The binder covers a surface of helices, strands and loops on an ATPase BadF/BadG/BcrA/BcrD type domain-containing protein, where nonpolar side chains lie among many charged ones. All structures and outcomes described here are computed, by predicting each complex and assessing its interface, and none is measured.

The target sequence is: MIFAGVDVGSMSAEAVLFDGEKILAHSTIVVKPNPLQSATIVMDTVLAESGLTYDDVTYCVSTGYGRERIPFAQHDVSEISCHGKGAVWAIPSIKTVIDIGGQDSKVIRVDANGDMDDFVMNDKCAAGTGRFLEGIAKTFHLHVSDLGVLALNGTDPAPINSICTVFANFDVMCMLAEGQTKENIAYGVSNVLARRIFGLVSKVGLVEDVCITGGVAKNQGVVRSLEDIMEVPIQKLPVDSQIVGALGAALFACQRYENLQEKNKAEAN

The starting binder, a nanobody of 115 residues, is: QLQLVESGGGLVQAGGSMRLSCAASRNIFPYDIGWHRQAPGKQRELVAKINSHGTNYADSVKGRFTISRDNTKNTVYLQMNSLKVEDTAVYYCAAENDGGEWGYWGQGTQVTVSS

The two are predicted to dock like this:
Amino acid sequence: MIFAGVDVGSMSAEAVLFDGEKILAHSTIVVKPNPLQSATIVMDTVLAESGLTYDDVTYCVSTGYGRERIPFAQHDVSEISCHGKGAVWAIPSIKTVIDIGGQDSKVIRVDANGDMDDFVMNDKCAAGTGRFLEGIAKTFHLHVSDLGVLALNGTDPAPINSICTVFANFDVMCMLAEGQTKENIAYGVSNVLARRIFGLVSKVGLVEDVCITGGVAKNQGVVRSLEDIMEVPIQKLPVDSQIVGALGAALFACQRYENLQEKNKAEAN
Amino acid sequence: QLQLVESGGGLVQAGGSMRLSCAASRNIFPYDIGWHRQAPGKQRELVAKINSHGTNYADSVKGRFTISRDNTKNTVYLQMNSLKVEDTAVYYCAAENDGGEWGYWGQGTQVTVSS
């Protein structure tokens, strides 16, 4: 049996095919303006790569910002629930999931089944999101993926105290004019983001083990800064950090289908 | 476990307004929260839902009802305007569980709209 998860986020979309035991295929794209278009592209990709059709998919769950009105999904589940489920499946010891998204950041406490115990979100302050990093990269005329390497080459983090992207850009411009290196500024920027995320972690309480999901998880400068302030290690996921939401959706598809089959069997008897 | 308690119901004249409140026992931000209603002899129906991405309304209440939340007070509201006799029902606050099912329910509050 084949289960599918489709994560239609604000910045990226993902699809995962799952057979009940392992991941068969996955795909990630930058979103298109239409959520259905994004969902269709990633789903078509994983089906084609696997030699499958939509009819071969036993059950599909959608998640993310654009999860509603996806016609090939039988059910939708919140991205928060899917990130928790996917993270614990990948590493059973996970208790804290940090999702640093483009538009928001979330800290999710989970139980042994990957079900949510507690949650906090920042959607009001850009300083705790991938959008903050994108703004800084633009100021340097760099791609956001370059910031992690710059930060790791820094030796003395620039003292950046920012509440929003505009305020941080002013500080950066002043520091460049005063002769600060891009490497030390990127390190200081990583510390700003880490402080914002640690504030969220403190609200739910830090419980090991800890992982990061989403695209910002690939920025090793941010990972280092978070490990430093939390004083605990961040576990390295054995799967691409960007597919964890879609993986969680596929796990819910499997779970929901099994529950529906048990219900139907009980009613027939 | 998340517990939900409704308040604010009562008797109101047709064309009037009423605000229902749903107090949660802990942080409701991660939950999809909905108001359902059950009129006498009818099945329970979802009238409004709120999540982190927005709101949805049943066609029968669209433009008249507004769902909102205050995460600092762990409270969800249903503002009901231009009330009709057909809006008479027990109103329930509910939250989705991790699997996307309505798993947490309040006790309900009666709303009666008189002509």
């Amino acid at each position: 049996m084949i289960f599918a998860g489709v994560d239609v986020g604000s910045m990226s979309a993902e699809a995962v095919l799952f057979d009940g035991e392992k991941i068969l295929a996955h795909s990630t794209i930058v979103v298109k303006p239409n959520p259905l278009q994004s969902a269709t592209i990633v789903m078509d990709t994983v089906l084609a790569e696997s030699g499958l059709t939509y009819d071969d998919v036993t059950y599909c769950v959608s998640t993310g910002y654009g999860r509603e009105r996806i016609p090939f999904a039988q059910h939708d589940v919140s991205e928060i629930s899917c990130h928790g489920k996917g993270a614990v499946w990948a590493i059973p010891s996970i208790k804290t999931v940090i999702d640093i998204g483009g538009q928001d950041s979330k800290v999710i406490r989970v139980d042994a089944n990957g079900d949510m115990d507690d949650f906090v979100m920042n959607d009001k302050c850009a300083a705790g999101t991938g959008r903050f990093l994108e703004g800084i990269a633009k100021t340097f005329h760099l791609h956001v993926s370059d910031l992690g390497v710059l930060a790791l080459n820094g030796t003395d983090p620039a003292p950046i105290n920012s509440i929003c992207t505009v305020f941080a850009n002013f500080d950066v411009m002043c520091m460049l004019a005063e002769g600060q290196t891009k490497e030390n500024i990127a390190y200081g920027v990583s510390n700003v983001l880490a402080r914002r995320i640690f504030g969220l972690v403190s609200k739910v309480g830090l419980v090991e083990d800890v992982c990061i999901t989403g695209g910002v998880a690939k920025n090793q400068g941010v990972v280092r800064s978070l490990e430093d302030i939390m004083e605990v290690p961040i576990q390295k996921l054995p799967v691409d950090s960007q597919i964890v939401g879609a993986l969680g959706a596929a796990l819910f598809a499997c779970q929901r289908y099994e529950n529906l089959q048990e219900k139907n069997k009980a009613e027939a008897n | 476990q998340l517990q939900l308690v409704e308040s604010g119901g009562g008797l109101v004249q047709a064309g009037g307004s009423m605000r229902l409140s749903c107090a949660a026992s802990r942080n409701i931000f991660p939950y999809d929260i909905g108001w359902h209603r059950q009129a006498p002899g009818k099945q329970r129906e979802l009238v409004a839902k709120i999540n982190s991405h927005g709101t949805n309304y049943a066609d029968s209440v669209k433009g008249r009802f507004t769902i909102s939340r205050d995460n600092t007070k762990n409270t969800v509201y249903l503002q009901m305007n231009s009330l009709k006799v057909e809006d008479t029902a027990v109103y329930y606050c509910a939250a989705e569980n991790d699997g996307g099912e309505w798993g947490y329910w309040g006790q309900g509050t009666q709303v009666t709209v008189s002509s």

Numbering is sequential along each chain. Of the binder's three recognition loops, CDR1 lies against target Met116, Phe119 and Met121. CDR2 meets target Tyr65, Glu68 and Glu79, while CDR3 reaches target His75, Ser81 and Arg256. Each variant is made from the best design so far, the incumbent, and compared with it.

The Phe29Ile variant is predicted to be a far weaker binder than the starting design. In CDR1, Phe29 rests against target Phe119 and Met121, whereas the isoleucine variant cannot be placed reliably. In this background, the smaller, branched side chain may cover the nonpolar patch too poorly.

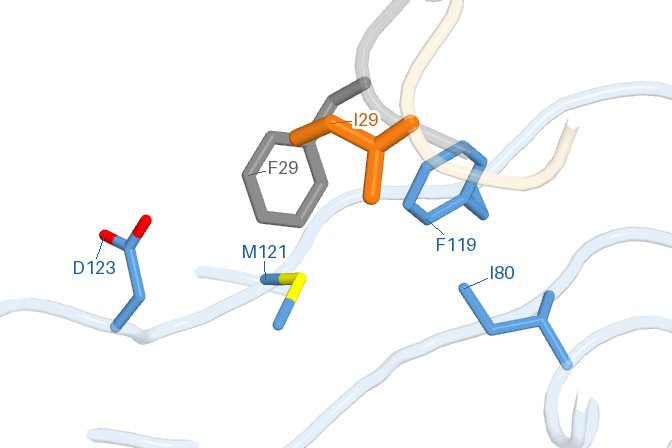
Phe29Ile with target Phe119 and Met121, showing the old side chain in gray, the new in orange and target residues in blue. Here and below, any dashes link polar atoms that lie close in one sampled model; a bond that most other predictions lack is treated as absent in the text.

With Asn27Trp, the binder's predicted hold loosens. This CDR1 asparagine hydrogen-bonds to the backbone of target Phe119, and the variant has no dependable placement. A bulky indole probably cannot reproduce the geometry of the small amide.

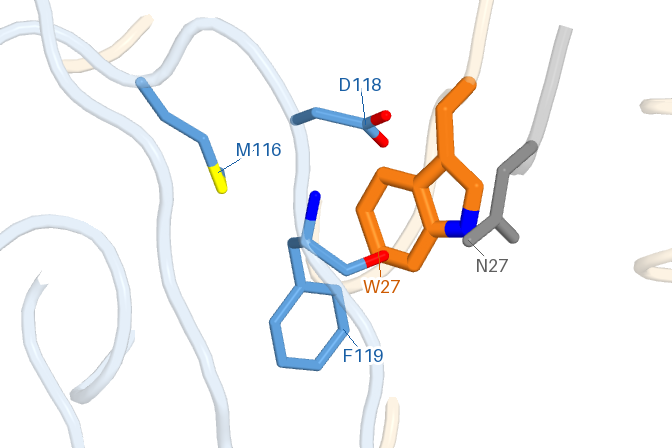
Asn27Trp beside target Met116, Asp118 and Phe119.

The computed effect of Gly99Arg with Gly100Ala is detrimental. In CDR3, the Gly99 backbone hydrogen-bonds to target His75, and Gly100 grazes target His75 and Asp76. The variant's orientation is uncertain. Added side chains may crowd or stiffen the loop, but neither mutation can be blamed alone.

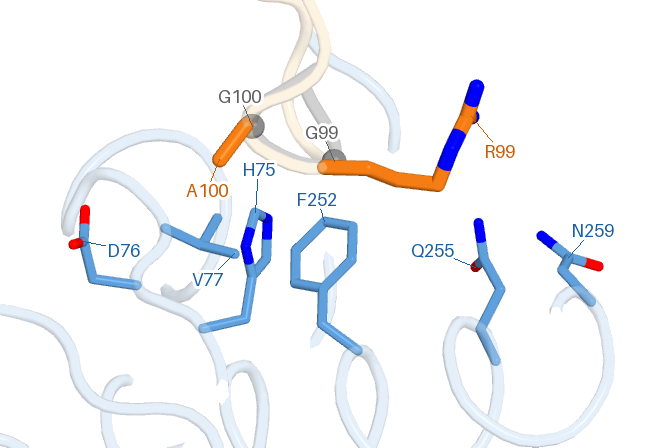
Gly99Arg and Gly100Ala overlaid on the incumbent's pose, near target His75, Asp76 and Val77.

Asn51Gln alters CDR2 and loosens the modelled grip. Asn51 only brushes target Arg67 and Glu68, and the longer amide yields no trustworthy complex. Such light contacts do not explain the loss.

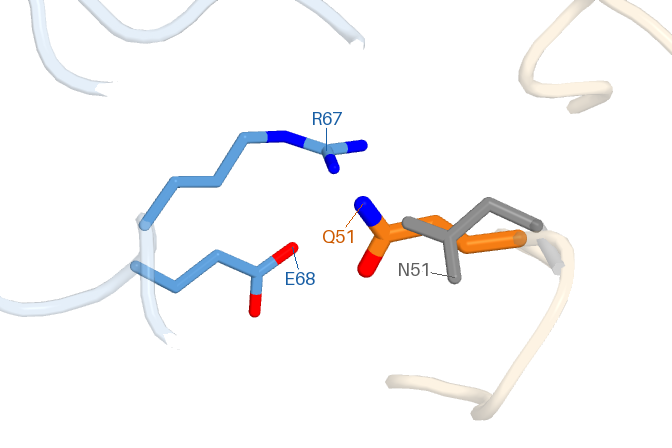
Asn51Gln overlaid on the incumbent's pose, with target Arg67 and Glu68.

Glu101Arg reduces predicted engagement relative to the incumbent. Glu101 of CDR3 lies against target Arg256 and forms a salt bridge with it. The variant cannot be positioned with confidence, but reversing the charge would presumably turn attraction into repulsion.

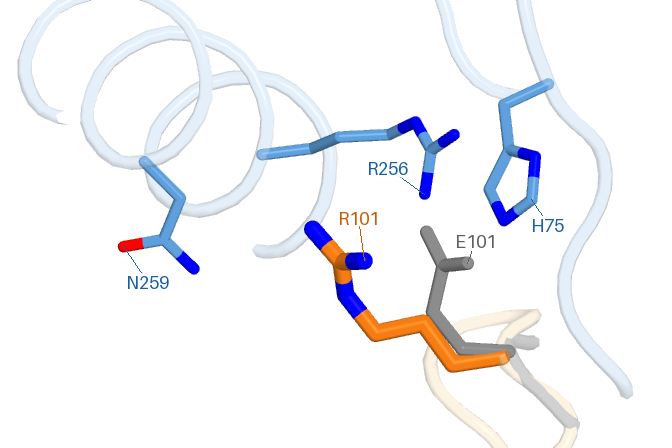
Glu101Arg overlaid on the incumbent's pose, near target His75 and Arg256.

Against the incumbent, Asn51Ser is predicted to be the weaker binder. No reliable geometry shows what becomes of the marginal contacts with target Arg67 and Glu68. Since both a shorter and a longer polar residue lose ground, asparagine may help shape CDR2.

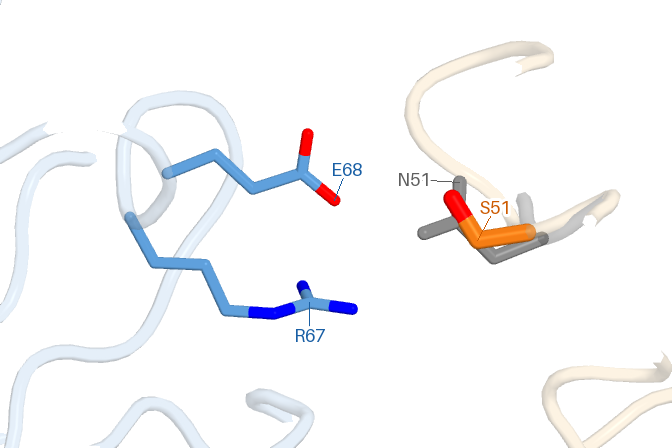
Asn51Ser overlaid on the incumbent's pose, with target Arg67 and Glu68.

With His53Lys, the computed hold loosens. In CDR2, His53 nestles against target Tyr65 and Glu79 and hydrogen-bonds to the latter. Lysine leaves the binding mode unresolved, suggesting that a complementary charge does not replace the fit of the ring.

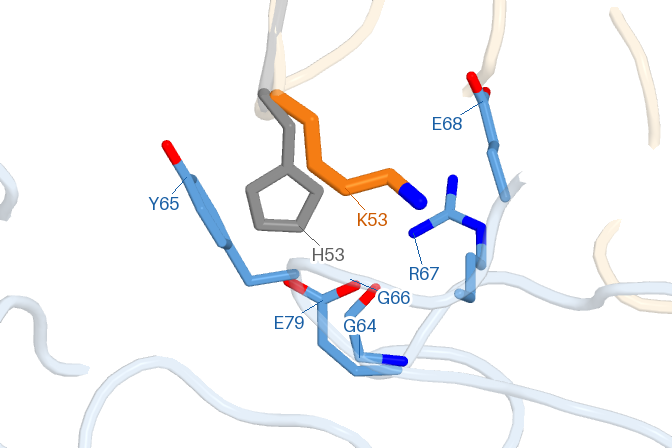
His53Lys overlaid on the incumbent's pose, among target Tyr65, Arg67 and Glu79.

The predicted effect of Ser52Tyr is favorable, and this variant becomes the incumbent. The CDR2 serine scarcely reaches target Glu79. Tyrosine hydrogen-bonds to it and lies against target Glu79, Ile80 and Met121. The gain plausibly comes from a ring that covers nonpolar surface on a residue that can also satisfy a polar partner.

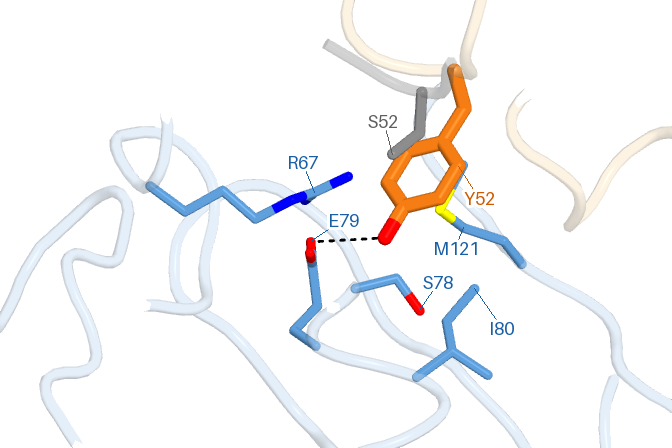
Ser52Tyr beside target Glu79, Ile80 and Met121.

Phe29Ile and Glu101Asp together tighten the modelled grip, and both are carried forward. Ile29 keeps contact with target Phe119 but gives up Met121, while the shorter Asp101 retains the salt bridge to target Arg256 without lying against it. Elsewhere, binder Tyr31 regains its starting contact with target Met116, and binder Tyr52 loses its packing against target Glu79. Binder Asp32 and Glu96 come near like charges, target Glu68 and Asp76 respectively.

These mixed changes do not explain the gain, and neither mutation can take sole credit. Phe29Ile fares badly alone in the starting design, so its effect appears to depend on the rest of the binder.

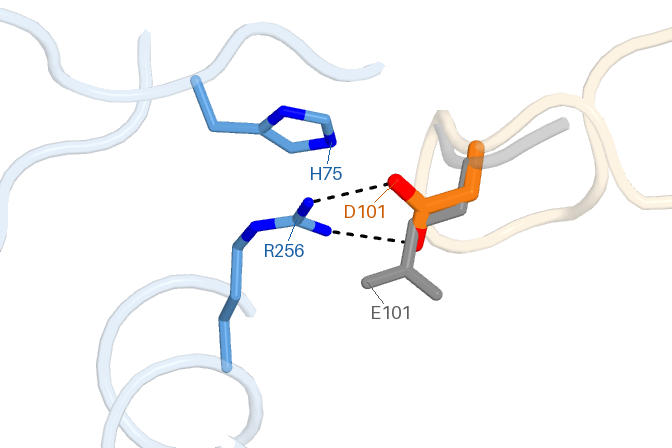
Glu101Asp with target His75 and Arg256.

His53Val with Asp98Leu greatly reduces predicted engagement. Valine cannot make the histidine's hydrogen bond to target Glu79. In CDR3, Asp98 bonds to target Ser81 through both backbone and side chain, and leucine lacks the polar side chain. No credible complex emerges, and either loss could contribute.

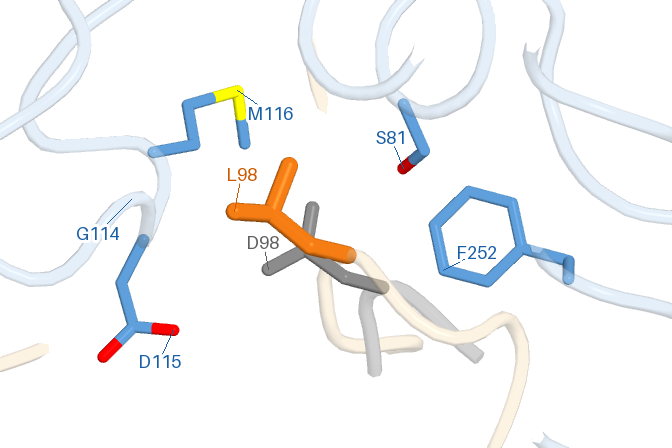
Asp98Leu beside target Ser81, Asp115 and Met116.

Made from the present incumbent, His53Lys is predicted to be by far the weaker binder. The ring's contacts with target Tyr65 and Glu79 again give way to an uncertain placement. The preference for histidine thus holds in two backgrounds.

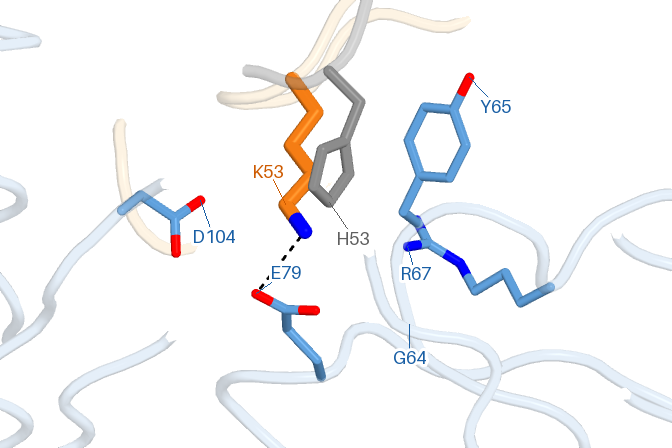
His53Lys with target Tyr65, Arg67 and Glu79.

With Gly100Phe, the expected hold loosens sharply. Gly100 just skims target His75, Asp76 and Val77, and the variant finds no well-defined fit. Light contact need not mean spare room: the ring may clash, or the loop may need the backbone freedom of glycine.

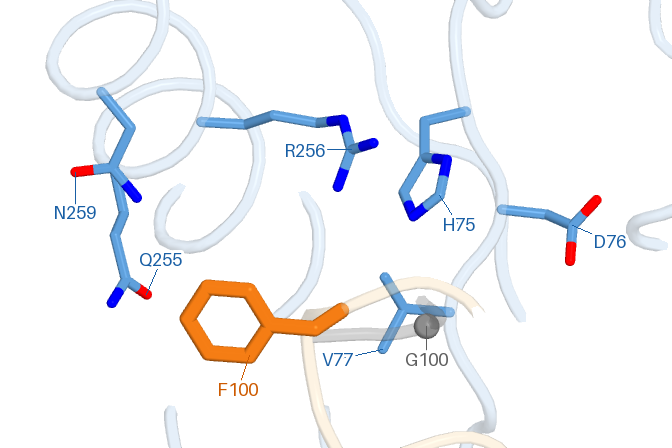
Gly100Phe overlaid on the incumbent's pose, near target His75, Asp76 and Val77.

The computed effect of Tyr31Phe with His53Lys is strongly detrimental. In CDR1, Tyr31 rests on target Met116, but phenylalanine makes no lasting contact. Lys53 lies against target Tyr65 and forms a salt bridge with Glu79, yet also approaches the positive Arg67, which may offset that attraction.

Elsewhere, binder Asp98 loses its backbone hydrogen bond to target Ser81 and gains contact with target Phe252. Binder Asn27 bonds to target Asp118, and the like-charge approaches of binder Asp32 and Glu96 disappear. His53Lys alone already causes a large loss, so the cost of Tyr31Phe is unknown.

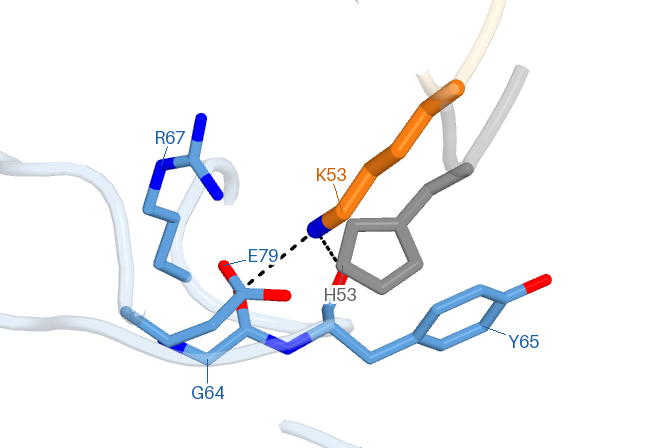
His53Lys among target Gly64, Tyr65, Arg67 and Glu79.

Glu96Lys alters CDR3 and tightens the predicted grip, giving a new incumbent. Glu96 sits near the like charge of target Asp76, whereas lysine forms a salt bridge with it. Exchanging repulsion for attraction is the likely source of the gain.

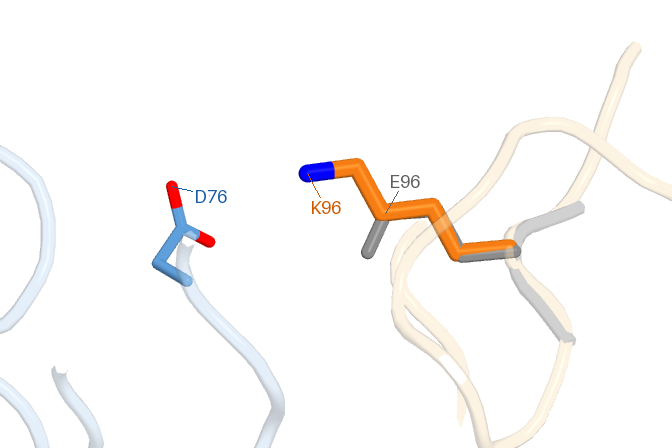
Glu96Lys beside target Asp76.

Arg26Gly leaves predicted engagement about the same, and the incumbent stays. Arg26 of CDR1 hydrogen-bonds to the backbone of target Asp117, while glycine has no persistent partner. That bond seems to contribute little overall, perhaps because fixing a long, flexible side chain has its own cost.

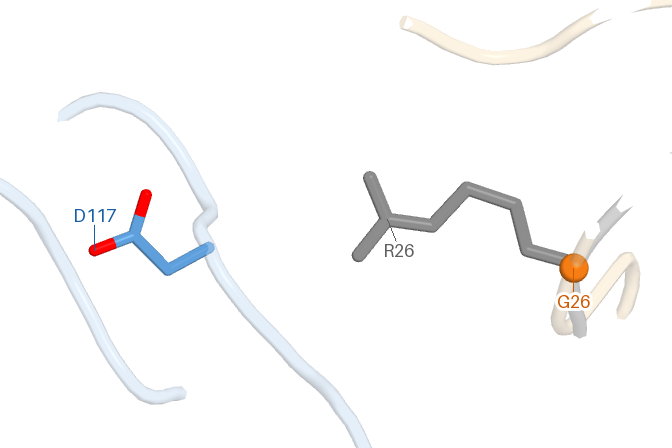
Arg26Gly beside target Asp117.

The Pro30Trp variant is predicted to bind more weakly than the incumbent. In CDR1, proline sits against target Met116 and Phe119. Tryptophan keeps Phe119 and reaches target Glu79, Ile80, Lys106 and Met121, but leaves Met116. Binder Tyr31 also loses target Met116, and binder Asp98 no longer packs against target Ser81. The large ring may win its contacts by displacing its neighbors.

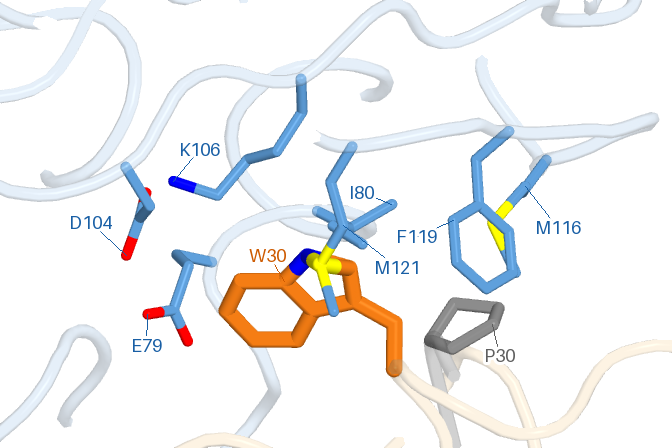
Pro30Trp among target Ile80, Met116, Phe119 and Met121.

With Asp98Glu, the modelled hold is essentially unchanged, and aspartate is retained. Glutamate preserves the hydrogen bonds to target Ser81 and the Met116 backbone, though not the packing against Ser81, and remains near the like charge of target Asp115. Either length of acidic side chain seems to serve.

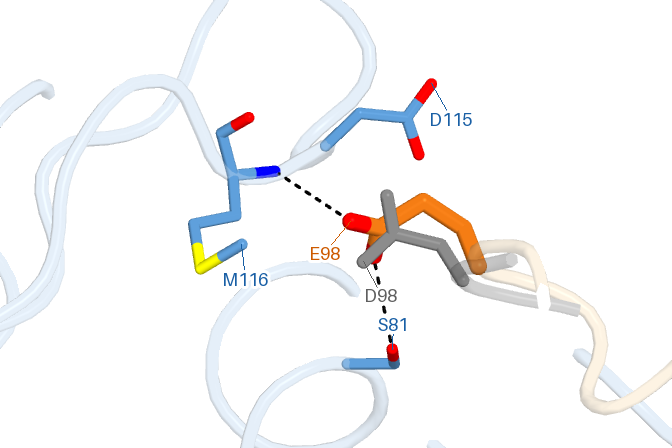
Asp98Glu with target Ser81, Asp115 and Met116.

The best design of the series carries Phe29Ile, Ser52Tyr, Glu96Lys and Glu101Asp. It is predicted to bind far better than the start, and its interface is modelled with confidence.

Its sequence is: QLQLVESGGGLVQAGGSMRLSCAASRNIIPYDIGWHRQAPGKQRELVAKINYHGTNYADSVKGRFTISRDNTKNTVYLQMNSLKVEDTAVYYCAAKNDGGDWGYWGQGTQVTVSS

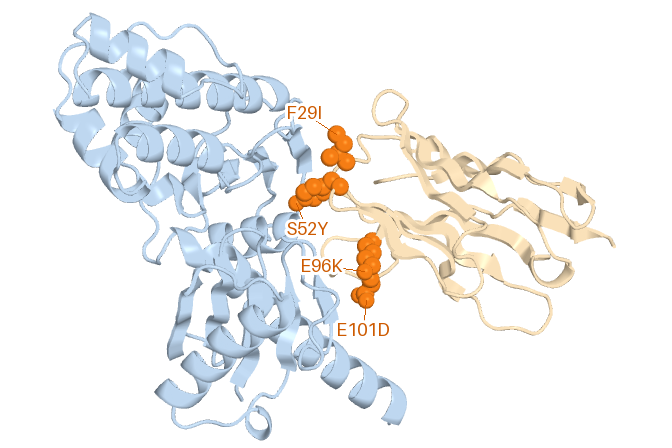
The final complex, with the target in pale blue, the binder in pale orange and side chains that differ from the start as orange spheres.

The predictions favor a binder that covers this target's nonpolar patch and matches the charges around it. In CDR1, that means Ile29, Pro30 and Tyr31 over target Phe119 and Met116, with a small amide at position 27 to bond to the target backbone. In CDR2, they favor asparagine at 51, tyrosine at 52 against target Ile80, Lys106 and Met121, and histidine at 53 against target Tyr65, with both aromatic residues hydrogen-bonded to target Glu79.

The favored charges pair binder Asp32 and Asp101 with target Arg67 and Arg256, and binder Lys49 and Lys96 with target Glu68 and Asp76. Either acid at binder position 98 can engage target Ser81, and Arg26 appears dispensable. Within the binder, the predictions argue against glutamate at 96, arginine at 101, lysine at 53, tryptophan at 27 or 30, and added bulk in the glycine pair at 99 and 100.